# Designing a nanobody against a MIP18 family-like protein

The target is a MIP18 family-like domain-containing protein from Lactobacillaceae.

Target sequence: MDQEKLVNDILTALGRVIDPELGIDILNLGLIYDVEVNEHTALVKMTLTTMGCPLSDILEANIKKEITQIEGIDDCQVKIVWYPVWTADKISEAGKRALGLVR

Starting nanobody, numbered sequentially along the chain: QVQLVESGGGLVQAGGSLRLSCAASGFTYHIYEMAWFRRAPGKEREFVAAIDVVSGSTFYTDSVKGRFTISRDHAKNTVSLQMNSLRPEDTAVYYCAAKAIGIDNPGGFSYWGQGTRVTVSA

Predicted complex (target, then binder):
Amino acid sequence: MDQEKLVNDILTALGRVIDPELGIDILNLGLIYDVEVNEHTALVKMTLTTMGCPLSDILEANIKKEITQIEGIDDCQVKIVWYPVWTADKISEAGKRALGLVR
Amino acid sequence: QVQLVESGGGLVQAGGSLRLSCAASGFTYHIYEMAWFRRAPGKEREFVAAIDVVSGSTFYTDSVKGRFTISRDHAKNTVSLQMNSLRPEDTAVYYCAAKAIGIDNPGGFSYWGQGTRVTVSA
Repeated sequence: MDQEKLVNDILTALGRVIDPELGIDILNLGLIYDVEVNEHTALVKMTLTTMGCPLSDILEANIKKEITQIEGIDDCQVKIVWYPVWTADKISEAGKRALGLVR
Repeated sequence: QVQLVESGGGLVQAGGSLRLSCAASGFTYHIYEMAWFRRAPGKEREFVAAIDVVSGSTFYTDSVKGRFTISRDHAKNTVSLQMNSLRPEDTAVYYCAAKAIGIDNPGGFSYWGQGTRVTVSA
């Protein structure tokens, strides 16, 4: 299986997962810290903007739904990590513009 | 792991055009945003333009809107900045930058080029 294609497909899928509080995708928010593919399993390492966020289960379910639709991926594991602490500097330039954080 | 190489800088008269290129090599498939920044003499580095590698959406700082166009050649991992209607205020060293997953970088962008100088004479 082509690792480069699978990672690109995963990034595309993550771009469809919207944070319901901020209204932009979790990739542009800088919440995704790592993506790995081992055979047919994707591992997504991510953080949240606040600890104890009540929407974390919804985001995890949406991530798993989008990623397991990818041909070649049978399973998706989401690992929530709290270090390094997320800051707004992790938001992409596209995300900052979408949120009105610049100019 | 990823190397960014800018080219295309030079000396140009006001009203002229230049096209900058940034070639990315190495472990590039984790890149999801590429951008141009610039540093004018005596100033801090500032954002110029960005492209979301996944969606293709583009973004510009206000002072360059309508004059600069960022574009990507997805077959070559190359990002370009077409700079038209150049002004002396655009004089700066222009840096290519890339944001990738899997890199713990507190400043946002993981990879930076060495820069290419653009000088716009009156």

Every structure and binding effect described here is predicted by computation rather than measured.

## Mutant 1

Problem: What do V54P in the binder's CDR2 and G102T and P106M in its CDR3 do?

Solution: The mutant underperforms in silico, so the starting design remains the parent sequence, the best so far. Neither can be placed reliably on the target, leaving no contacts to explain the difference.

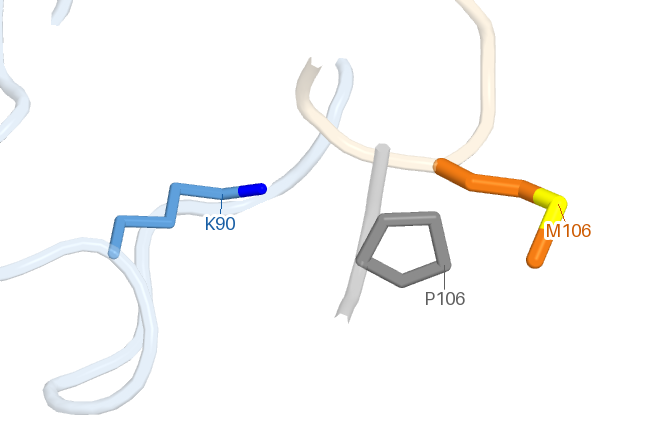
P106M is shown with target K90, with the old side chain gray, the new one orange and the target blue. These views use one predicted model apiece and draw its polar contacts as dashes; the text follows the consensus of the predictions, so the two can differ.

## Mutant 2

Problem: How does the binder fare with Y29S in CDR1 and V54L in CDR2?

Solution: It is superior by the score, and both changes carry forward. A credible binding position emerges, with S29 against target E4 and L54 against target L11, both helical residues. The longer leucine may reach a hydrophobic patch, or serine may relieve crowding; their effects cannot be separated.

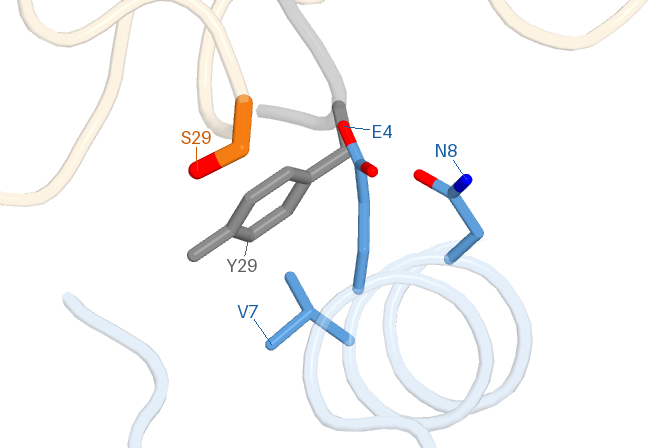
Y29S is shown with target E4, V7 and N8.

## Mutant 3

Problem: What follows from D52Y in CDR2 and G107Q in CDR3?

Solution: This mutant is far inferior to the parent sequence by the score. D52 only grazes target N28, and G107 target D89 and K90, yet replacing both leaves the binding position uncertain. There may be little room for larger side chains.

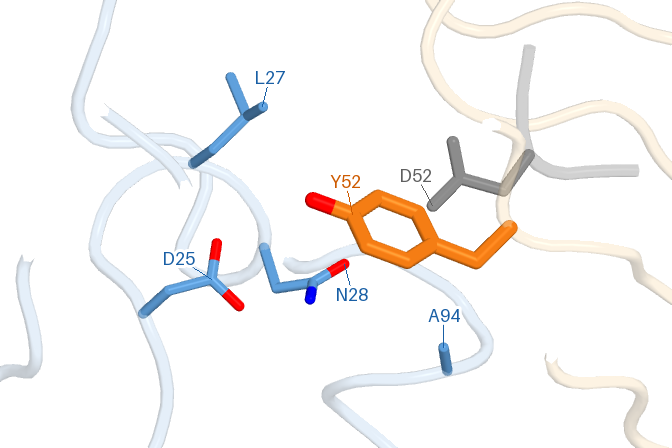
D52Y appears with target D25, L27, N28 and A94.

## Mutant 4

Problem: What happens when CDR3 takes G102S and D104Y?

Solution: The pair underperforms in silico. G102 forms a backbone-to-backbone hydrogen bond with target strand residue Y33, which S102 merely brushes. Y104 loses aspartate's faint contact with target P84. Binder F27 gains contact with target E4, apparently too little to compensate.

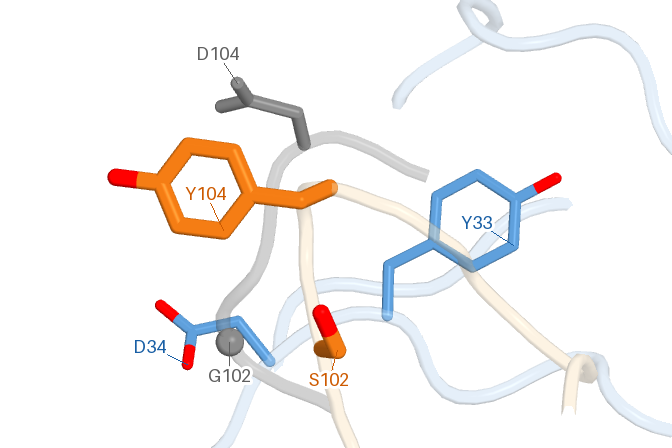
G102S and D104Y are shown with target Y33 and D34.

## Mutant 5

Problem: How do H30L, L54K and G102K, one in each CDR, affect the design?

Solution: It underperforms badly in silico and has no dependable placement. In the parent sequence, H30 rests on target V7, L54 meets target L11, and G102 bonds to target Y33. Charged lysine plausibly suits the hydrophobic L11 site poorly, though any of the three changes could be responsible.

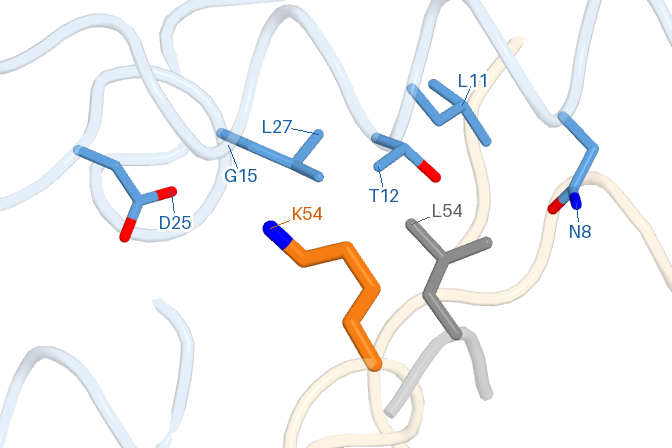
L54K appears with target N8, L11, T12 and L27.

## Mutant 6

Problem: What comes of H30R in CDR1, F59Y in CDR2 and I101V in CDR3?

Solution: The mutant outperforms the parent sequence in silico, and all three changes are kept. Where histidine leans on target V7, the long, positive R30 forms a salt bridge with target D34 and a hydrogen bond to the target V35 backbone.

The other two positions shed contacts: Y59 keeps target A94 and R97 but loses E93, while V101 keeps target L11 and I32 but loses Y33, D34 and V35. This suggests that arginine's new bonds drive the gain, although it is not tested alone.

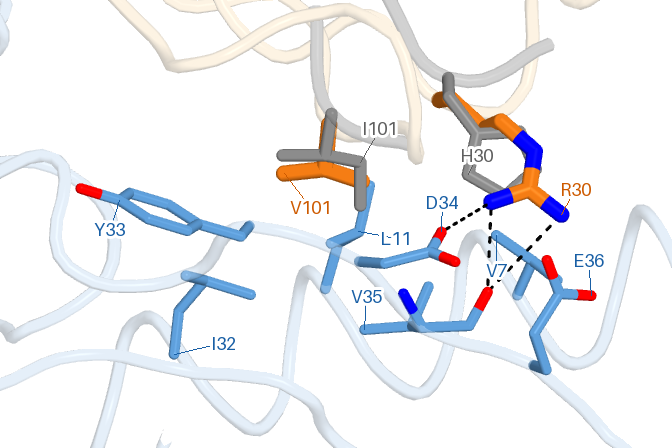
I101V and H30R are shown with target V7, L11, I32, D34 and V35.

## Mutant 7

Problem: What is the effect of S29N in CDR1 with K99S in CDR3?

Solution: By the score, the result is inferior. N29 stays against target E4, now hydrogen bonding to its backbone, and adds a bond from its own backbone to target N8. However, the short S99 loses lysine's contact with target S92, which hints that position 99 needs reach.

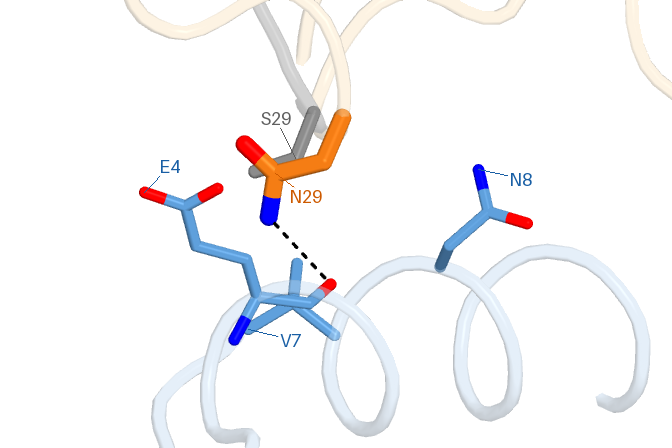
S29N appears with target E4, V7 and N8.

## Mutant 8

Problem: How does the design respond to Y32T and E33I in CDR1?

Solution: It is much inferior by the score, with no trustworthy binding position. In the parent sequence, Y32 lies against target L27, while E33 contacts target S92 and E93 and hydrogen bonds to the backbone of target E93 and A94. Isoleucine's side chain cannot make those bonds, and threonine offers less surface than tyrosine, so both may contribute.

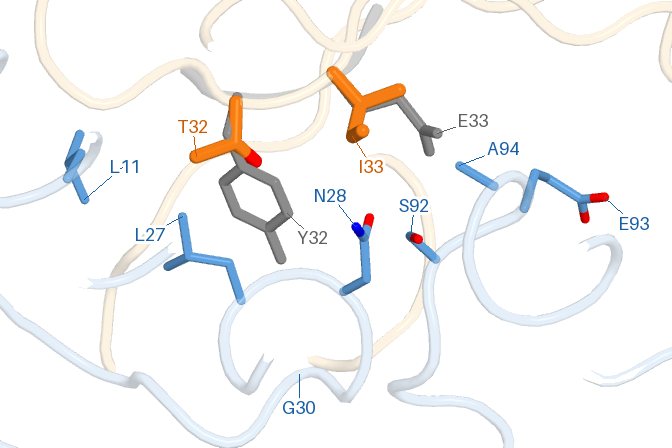
E33I and Y32T are shown with target L27, S92, E93 and A94.

## Mutant 9

Problem: What if CDR1 carries S29W and Y32E?

Solution: The mutant underperforms heavily in silico and cannot be placed with confidence. Bulky tryptophan may not fit where S29 hydrogen bonds to target E4, and charged glutamate is probably a poor substitute for an aromatic ring against target L27.

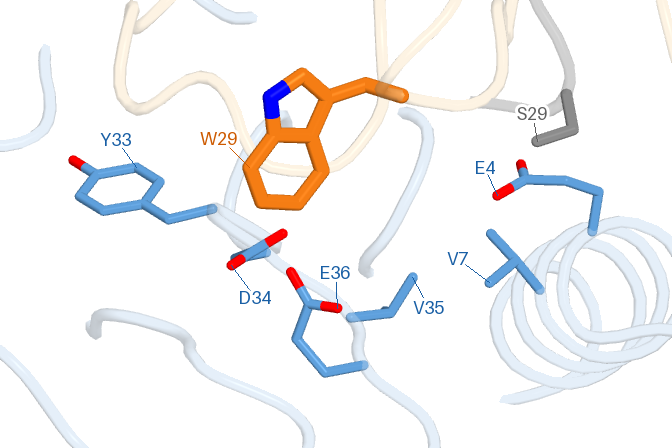
S29W, laid onto the parent sequence's pose, appears with target E4, V7 and D34.

## Mutant 10

Problem: Where do S29T in CDR1 and L54I and Y59K in CDR2 leave the binder?

Solution: They leave it far inferior by the score, its placement unresolved. Threonine and isoleucine branch close to the backbone, which could disturb the fit at target E4 and L11. Lysine replaces a ring resting on target A94 and R97, and might repel that arginine.

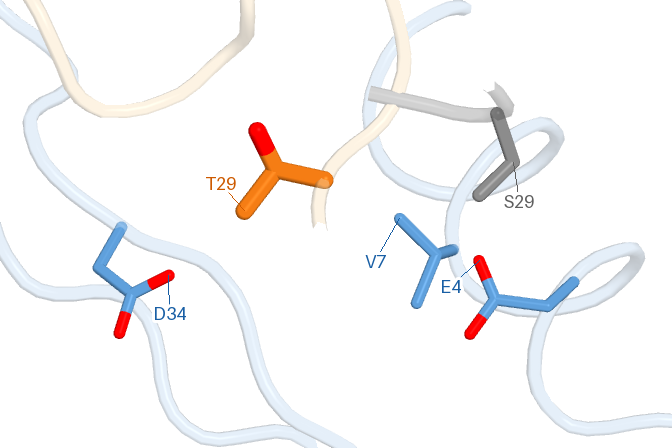
S29T, overlaid on the parent sequence's pose, is shown with target E4, V7 and D34.

## Mutant 11

Problem: What do R30Y in CDR1 and G102Q in CDR3 bring?

Solution: Together they underperform in silico. Y30 settles against target V7, giving up arginine's bonds to target D34 and V35. Q102 preserves the backbone bond to target Y33, and binder K99 gains one to the target D89 backbone, so losing arginine seems the likelier cause.

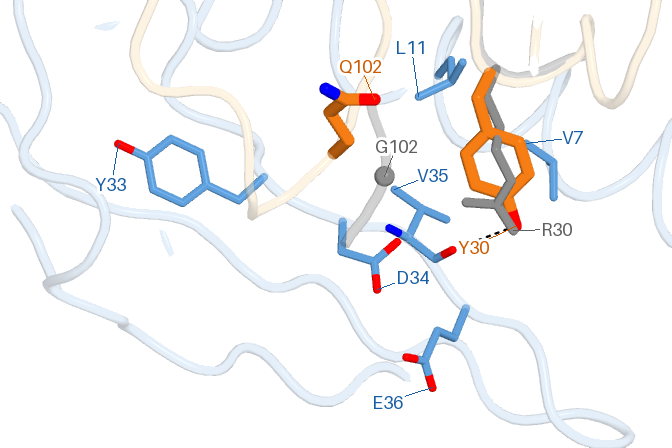
R30Y and G102Q appear with target V7, Y33, D34 and V35.

## Mutant 12

Problem: How do R30N and E33M in CDR1 combine with N105G in CDR3?

Solution: The combination is greatly inferior by the score and yields no reliable complex. N105 has no stable target contact in the parent sequence. The damage more plausibly comes from removing two polar anchors, R30 at target D34 and E33 at the backbone of target E93 and A94.

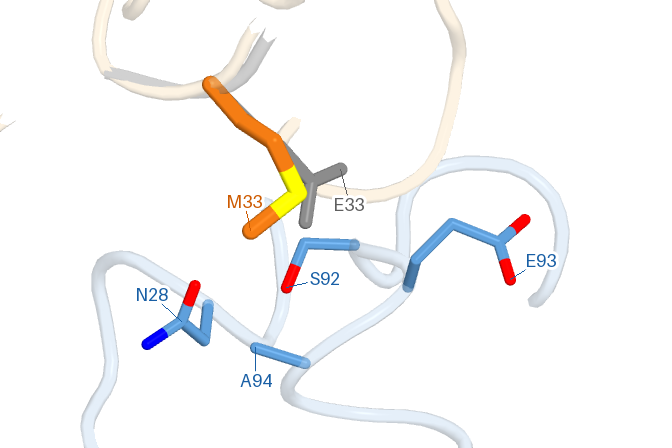
E33M, laid onto the parent sequence's pose, is shown with target S92, E93 and A94.

## Mutant 13

Problem: What results from E33N in CDR1 and G108Y in CDR3?

Solution: In silico, the mutant underperforms by a wide margin, and its position becomes uncertain. Asparagine is polar but shorter than glutamate and uncharged, so it may miss the backbone of target E93 and A94. Tyrosine could also crowd the spot where G108 skims target D89.

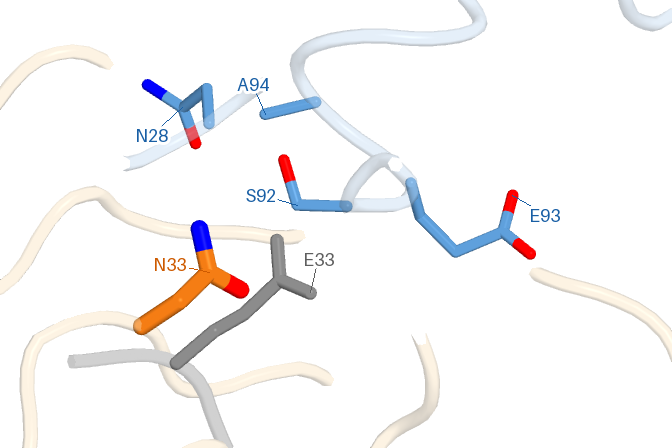
E33N appears with target N28, S92, E93 and A94.

## Mutant 14

Problem: How does the binder do with K99R and F109L in CDR3?

Solution: It is superior by the score and becomes the parent sequence. R99 keeps lysine's contact with target S92 and adds a hydrogen bond to the target I91 backbone, despite lying near the similarly charged target K96. L109 gives up phenylalanine's contact with target E93. The new bond may outweigh these costs, but neither change is isolated.

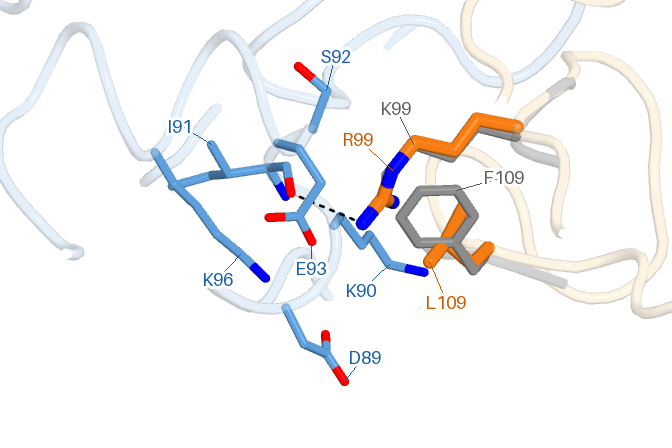
K99R and F109L are shown with target I91, S92, E93 and K96.

## Mutant 15

Problem: What happens with G102A and P106G in CDR3?

Solution: The mutant underperforms in silico. A102 loses the backbone bond to target Y33. P106 nestles against target Y33 and P84 and bonds through its backbone to target K90, whereas G106 only brushes the first two. Elsewhere, binder S29, F37 and D52 gain contacts, and A50 loses target E93. A looser CDR3 may explain the decline.

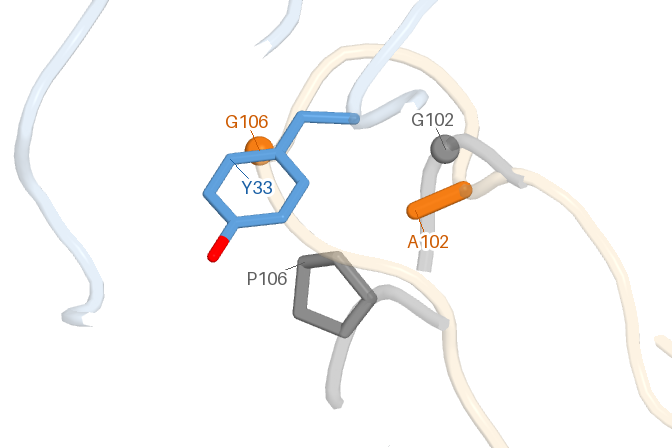
P106G and G102A appear with target Y33, with the old binder laid onto the new pose.

## Mutant 16

Problem: What is the outcome of E33M in CDR1 plus D52F in CDR2?

Solution: The design is far inferior by the score and lacks a credible placement. Methionine cannot reproduce glutamate's bonds to the backbone of target E93 and A94, and phenylalanine adds bulk near target N28. Every replacement of E33 so far accompanies a large drop, suggesting an anchor, though always alongside other changes.

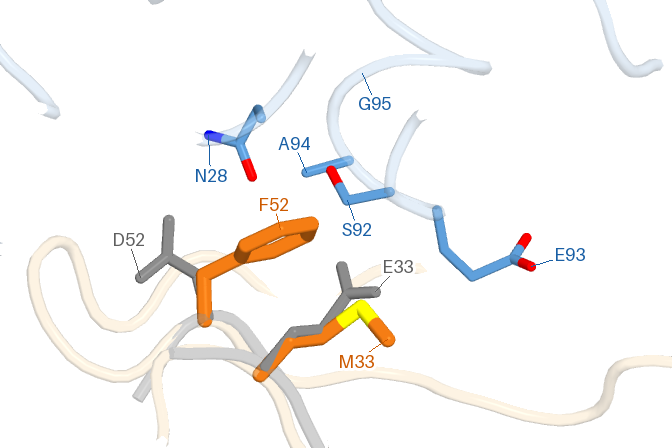
E33M and D52F, overlaid on the parent sequence's pose, appear with target N28, E93 and A94.

## Mutant 17

Problem: How do R30I in CDR1 and R99Y in CDR3 play out?

Solution: They underperform sharply in silico. I30 only grazes target V7 and L11, losing the bonds to target D34 and V35. Y99 still meets target S92 and trades the hydrogen bond at target I91 for one to E93. Binder E33, F37 and L109 gain contacts while A50, Y59 and P106 lose some, a rearrangement that apparently cannot replace the arginines.

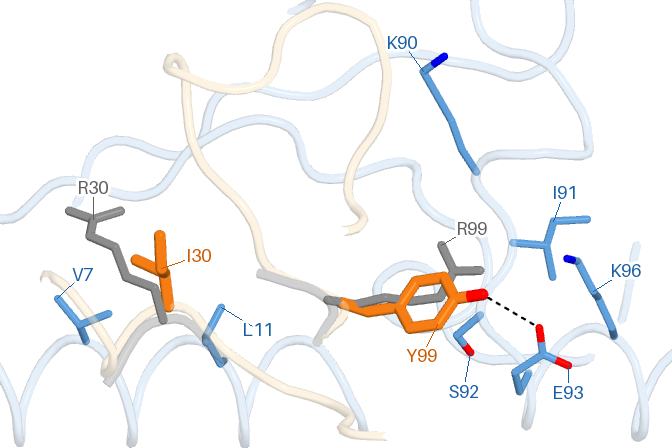
R99Y and R30I are shown with target V7, L11, I91, S92 and E93.

## Mutant 18

Problem: What do S29E and R30H in CDR1 and D52T in CDR2 produce?

Solution: By the score, this mutant is much inferior. E29 contacts target E4 and V7, bringing two negative charges together. H30 rests on target V7 without arginine's bonds to target D34 and V35. T52 merely swaps a faint contact at target N28 for one at A94, so repulsion and the lost bonds are the likelier causes.

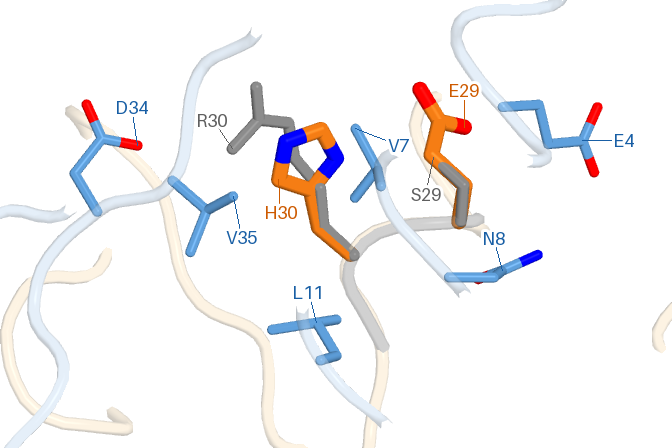
R30H and S29E appear with target E4, V7, D34 and V35.

## The final design

The best design is mutant 14, carrying Y29S, H30R, V54L, F59Y, K99R, I101V and F109L. It far outperforms the start in silico, and its interface is predicted with moderate confidence.

Final sequence: QVQLVESGGGLVQAGGSLRLSCAASGFTSRIYEMAWFRRAPGKEREFVAAIDVLSGSTYYTDSVKGRFTISRDHAKNTVSLQMNSLRPEDTAVYYCAARAVGIDNPGGLSYWGQGTRVTVSA

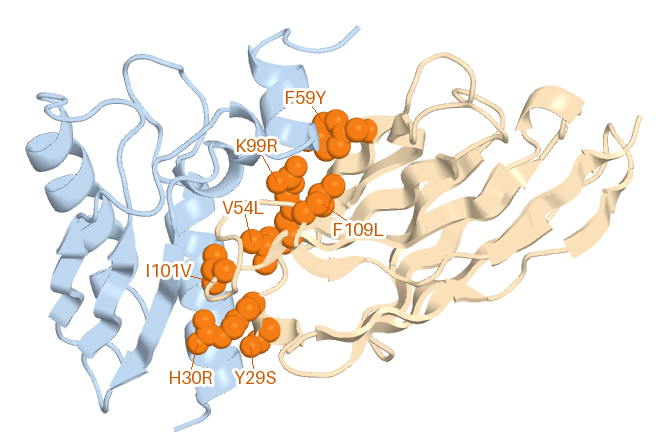
The final complex shows the target in pale blue, the binder in pale orange and side chains that differ from the start as orange spheres.

## What this target wants from a binder

The predictions favor long, charged side chains that reach specific partners: R30 for target D34 and V35, E33 for the backbone of target E93 and A94, and R99 for the target I91 backbone. Around these, they favor hydrophobic or aromatic packing: L54 and V101 on target L11, Y32 on target L27, and Y59 and framework F47 on the helix bearing target R97. They also prefer a small, neutral serine at 29, and G102 and P106 to hold CDR3 against target Y33.

The predictions disfavor replacing R30 or E33, bulk or negative charge at 29, large rings at 52, and lysine at 54 or 59. Because every mutant combines changes, these single-position preferences remain inferences.